The starting design is a helical minibinder of 77 residues, modelled against a bacterial CMP/dCMP-type deaminase domain-containing protein. Every structure and binding outcome described here is computed, and none has been measured.

The target sequence is: MRLAISEAQVSRQEGNKGYGAILWFGGKVLAAAHDTAGTEKDPSLHAEVNAIRQACRILGDANLCGAVLVSTCEPCPMCSSLAVWANITTLVYGASIKETAAPGRERILVDSAEIIAQSPVQIEVVPGVLREDCLKFYM

The starting binder sequence is: GPGRTERQLIENLEEEEFDFWADLMAAVDELMAAKPADRERIFRRNLDALLKKFAGNKEFTDWARELLTLTLRQLNQ

Folding the sequences together gives this model.
């Protein structure tokens, strides 16, 4: 999670919303990314999307079975669905969607676990990891 | 250190481990952003820097070599 928080800091310094994510695979960091949706003018470029895309590109494979996605904030429905399509084994997040939703930072109010429960894959969801440290970016 | 679970490593990193992953990810980012003509030069520079800085840790230097080599190979395809 510390690396994901470091990416969130870079996102804010660049003028984005301050989300960070890492892709953990086989006990190692495979990708670390932050949201670039504002600066790249592409609404899909969330931290989780950027991390998954980088990992797939480096591996040459769209299947990330065995990977752990670690995000500073609970993935939105788009990012949760992408984790499903990438066959991610474990989803770890710090701050929840509800805790980070605010005027100017609107969230789709659907829990990541709800998306995963309606999906063809089993993903372990691990909430609240370094939650207090993650929340500091959204207060 | 040895014997920590994968989950414990995800949740908490010692300072040298954090520094290694931060430096390695910065090297990957630079390599992925590079123009094709610059890729081999950027790869060599970053790998040499990581191998020097973390020379006392074989696990780190082996992974730095592995990940940067894999990244370069995939970019050149």

Helix 1 of the binder lies against the target's strands, with L9 and I10 on target W24 and R7 in a salt bridge with target E124. Helix 2 runs from target R2 and L3, past the strand spanning K28 to A32, to the helix bearing Q54, R57 and I58. Helix 4 adds contacts with target K28 and I58. Each candidate carries one binder mutation and is compared with the parent sequence, meaning the best design up to that point.

L75->Y is likely, relative to the parent sequence, detrimental to binding. The leucine, in helix 4, only grazes target R57, and with tyrosine the binder cannot be placed reliably. So marginal a contact does not explain the loss. L75 is retained.

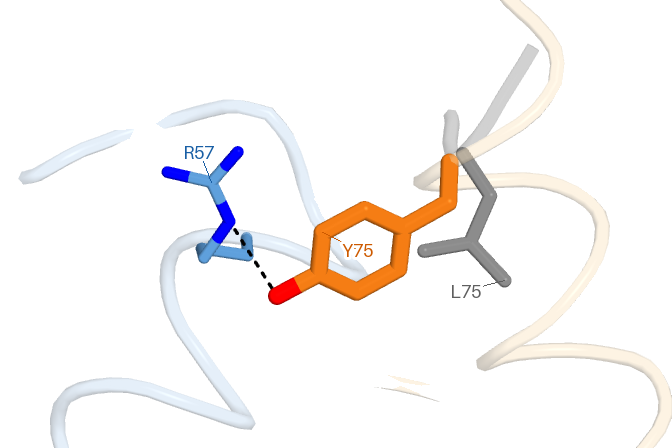
L75->Y beside target R57, with the old side chain in gray, the new one in orange and the target in blue. These views use one predicted model apiece and draw its polar contacts as dashes; some don't hold up in repeat predictions, and the text doesn't count them.

If W63->Q is applied, binding is predicted to stay about flat. The tryptophan, also in helix 4, rests against target K28, while the position of the glutamine candidate is uncertain. The large indole ring seems dispensable, but with no gain the parent sequence stands.

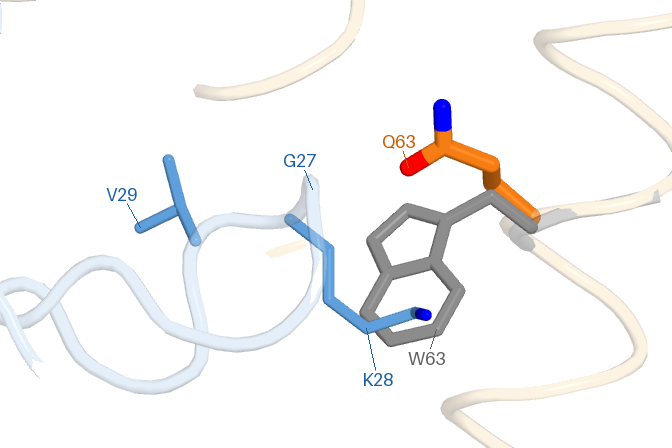
W63->Q with target G27, K28 and V29.

With I10->F, predicted binding stays roughly where it is. This helix 1 residue keeps its main-chain hydrogen bond to target M1 and its contacts with W24 and V68, while exchanging V70 for V92. The hydrophobic patch appears to accept a ring without rewarding it, and I10 is kept.

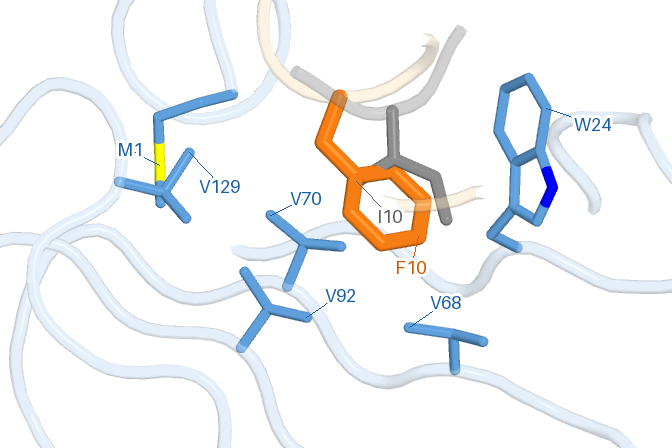
I10->F among target M1, W24, V68, V70, V92 and V129.

For M32->Q, the prediction is weaker binding. The helix 2 methionine lies against target Q54, R57 and I58, whereas the candidate has no dependable placement. Glutamine is similar in length, so its polar amide is probably a poor substitute for the thioether beside I58. The mutation is dropped.

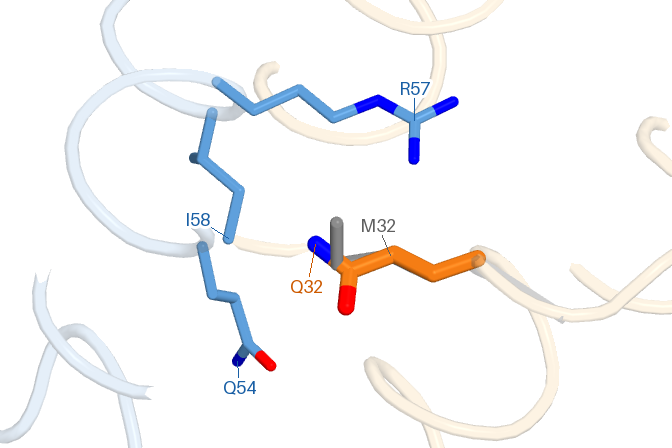
M32->Q superimposed on the parent pose, with target Q54, R57 and I58.

W63->K is expected to be detrimental to binding. Lysine replaces the ring lying on target K28, and no convincing complex results. Since neutral glutamine is tolerated here, repulsion between the lysines is a plausible cause. The parent sequence is unchanged.

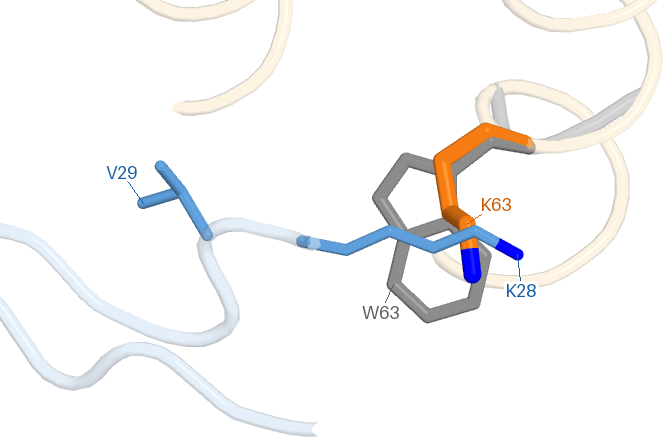
W63->K superimposed on the parent pose, with target K28 and V29.

If M32->S is applied, binding is predicted to go down. How this candidate sits is unresolved, but serine is presumably too short and polar to cover target Q54, R57 and I58 as methionine does. Together with the glutamine result, this suggests a need for nonpolar bulk, and M32 stays.

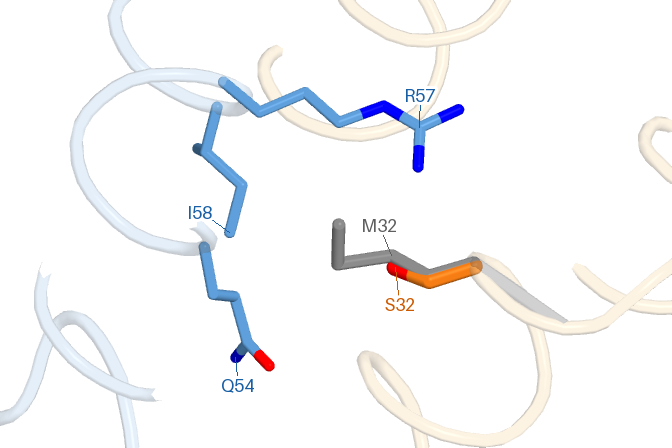
M32->S laid onto the parent pose, beside target Q54, R57 and I58.

With W63->Y, predicted binding goes up. Tyrosine preserves the contact with target K28, extends it to V29 and forms a hydrogen bond with the V29 backbone. The advantage probably comes from pairing a flat packing surface with a hydroxyl that can engage the strand's main chain. This candidate becomes the parent sequence.

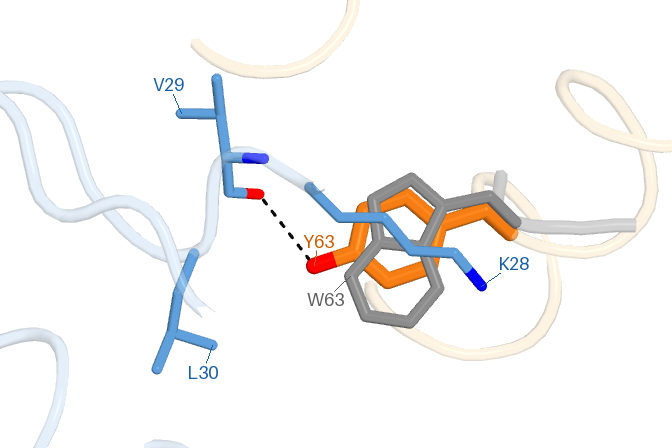
W63->Y with target K28, V29 and L30.

For W21->Q, the prediction is little change in binding. In the new parent sequence, this helix 2 tryptophan touches target W24, K28 and V29, of which glutamine keeps only V29. Meanwhile binder E6 gains a hydrogen bond to target W24, and binder I10 settles against W24 and V68. These gains may offset the local loss, and the mutation is not carried forward.

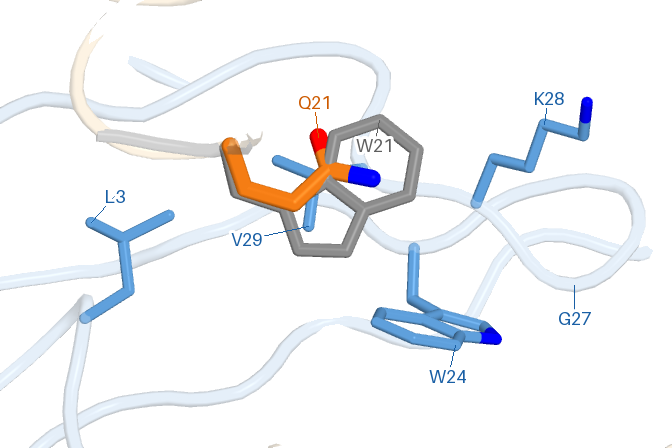
W21->Q with target L3, W24, G27, K28 and V29.

I10->Q is likely to be strongly detrimental to binding. The isoleucine has no persistent target contact in this parent sequence, and the candidate cannot be positioned with confidence, so contacts alone do not explain the result. In related models I10 faces target W24 and V68, where burying an amide would presumably be costly. Isoleucine is retained.

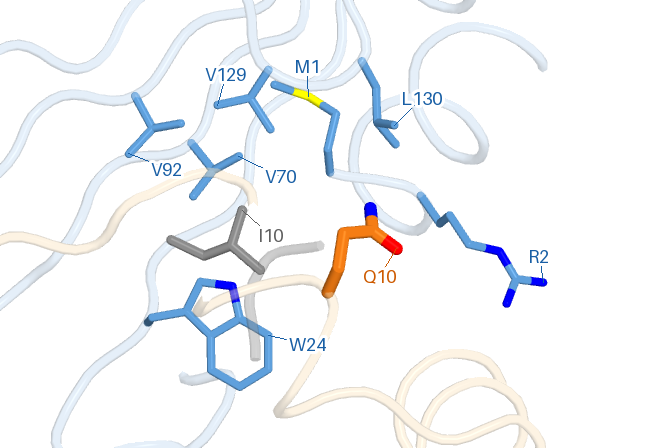
I10->Q superimposed on the parent pose, with target residues including M1, W24, V70 and V92.

If L70->F is applied, binding is predicted to fall sharply. The helix 4 leucine sits against target I58, and with phenylalanine the model finds no reliable arrangement. Both side chains are hydrophobic, which points to shape: a larger, rigid ring may not fit. L70 stays.

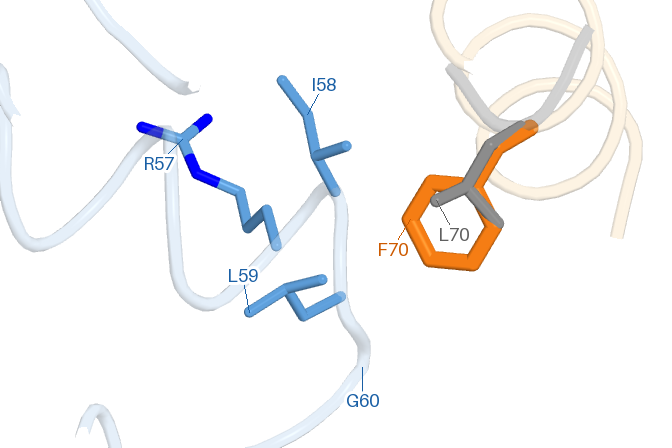
L70->F laid onto the parent pose, with target R57, I58, L59 and G60.

With F18->G, predicted binding goes down. The phenylalanine covers target R2 and L3, while glycine makes no lasting contact. Binder E15 also loses its salt bridge to R2, although binder E11 picks up target L130. The ring may hold R2 in place for that bridge, and glycine may additionally loosen helix 2. F18 is kept.

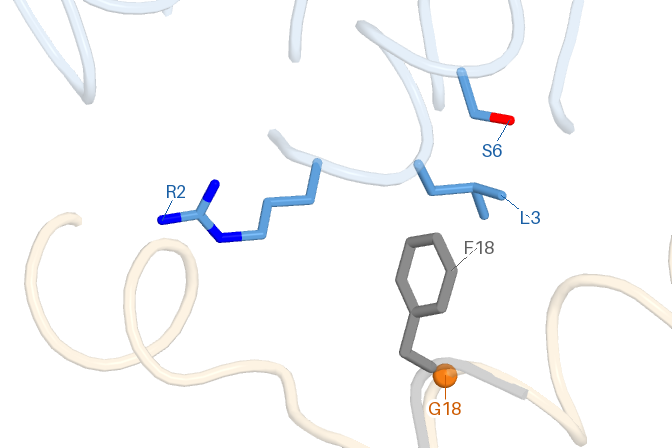
F18->G with target R2, L3 and S6.

For W21->Y, the prediction is much stronger binding. Tyrosine stays on target V29 and gives up W24 and K28, while binder I10 gains contact with target W24 and V68. A smaller residue may let helix 1 seat more closely. Glutamine allows the same I10 contacts without a net benefit, however, so keeping an aromatic ring probably matters too. Y21 joins Y63 in the parent sequence.

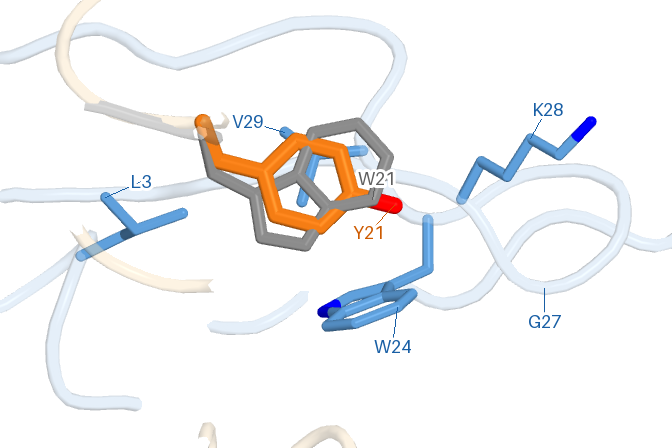
W21->Y with target L3, W24, G27, K28 and V29.

Q74->L is expected to be highly detrimental to binding. The helix 4 glutamine lies on target I58, whereas leucine meets R57. Binder M32 loses both R57 and I58, and binder I10 loses target W24, though binder Y21 gains target K28. The added hydrophobicity seems to come at the price of disturbed packing across the interface, and Q74 is retained.

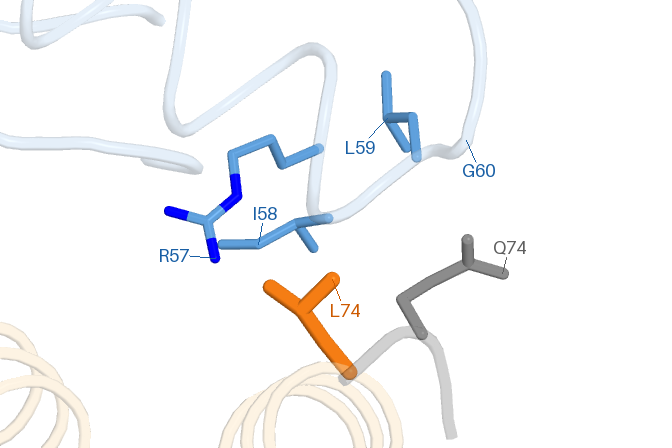
Q74->L with target R57, I58, L59 and G60.

If Y63->I is applied, binding is predicted to drop steeply. Isoleucine still reaches target K28 but loses both the packing and the hydrogen bond at V29. Binder Y21 gains K28, while binder I10 leaves target W24 and V68. This supports the inference that tyrosine's reach and hydroxyl help to position the binder, and Y63 stays.

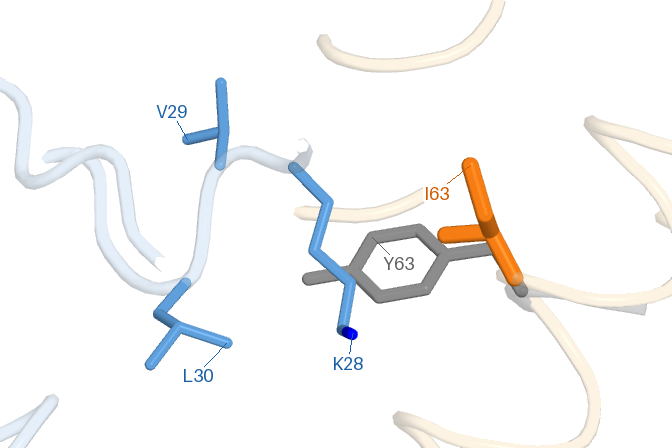
Y63->I with target K28, V29 and L30.

With L9->R, predicted binding rises. Like leucine, the helix 1 arginine leans on target W24, and it adds a hydrogen bond to the backbone of target G27. Binder E6 gains packing and a hydrogen bond at W24, and binder E11 forms a main-chain hydrogen bond with target M1, although binder I10 loses target V70. Arginine plausibly suits the site because its aliphatic stem replaces leucine while its tip reaches a polar partner. R9 enters the parent sequence.

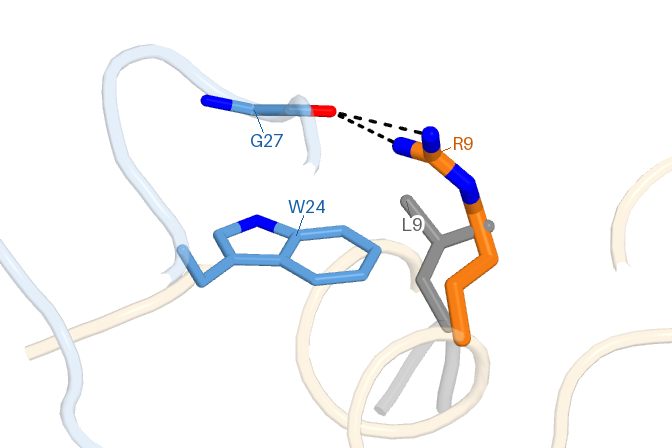
L9->R with target W24 and G27.

For E14->T, the prediction is essentially flat binding. Either residue, in the loop before helix 2, only brushes target R2, which fits a tolerant position. A hydrogen bond that binder Y21 makes to the target V29 backbone in the parent sequence disappears without evident cost. E14 is kept.

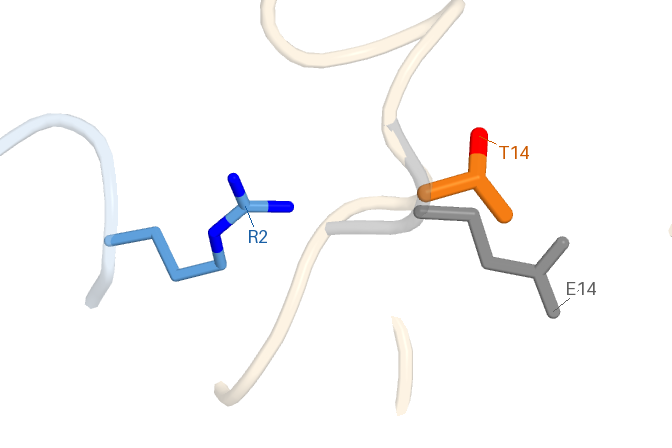
E14->T beside target R2.

L13->N is likely to be severely detrimental to binding. This loop leucine contacts target W24 and hydrogen bonds through its backbone to target R2, whereas asparagine holds no stable contact. Binder E6 also loses its hold on W24, and binder R7 its salt bridge with target E124. Leucine thus appears to anchor the loop and the adjoining helix 1, and it is retained.

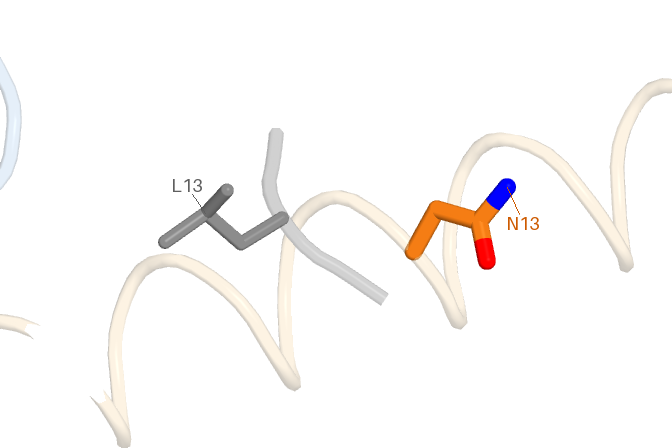
L13->N, with the parent binder laid onto the candidate's pose.

The best design overall combines L9->R, W21->Y and W63->Y. It is predicted to bind far better than the starting design, and its interface is modelled with confidence.

Its sequence is: GPGRTERQRIENLEEEEFDFYADLMAAVDELMAAKPADRERIFRRNLDALLKKFAGNKEFTDYARELLTLTLRQLNQ

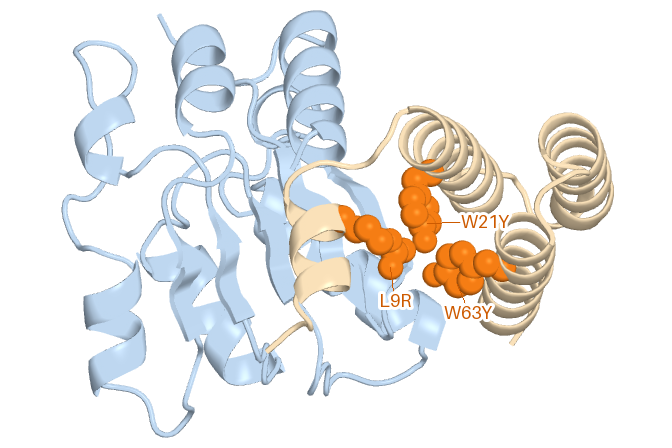
The whole final complex, with the target in pale blue, the binder in pale orange and the side chains of R9, Y21 and Y63 as orange spheres.

Taken together, the predictions favor a binder that covers the target's nonpolar patches while hydrogen bonding to the backbone beside them. At target K28 and V29, they prefer tyrosine to tryptophan at binder positions 21 and 63. Around target W24, they favor arginine at binder position 9, a hydrophobic residue such as isoleucine or phenylalanine at 10, and leucine at 13. Target R2 and L3 are served by the ring of binder F18, and target I58 by binder M32, L70 and Q74. The packing of binder M25 along target V29 to A32 and the salt bridges from binder R7 and E15 complete the interface, although no candidate tests them directly.

The predictions disfavor polar replacements at binder positions 10, 13 and 32, glycine at 18, and lysine or isoleucine at 63. They also argue against phenylalanine at 70, leucine at 74 and tyrosine at 75, where the fit against target R57 and I58 appears to matter more than added bulk or hydrophobicity.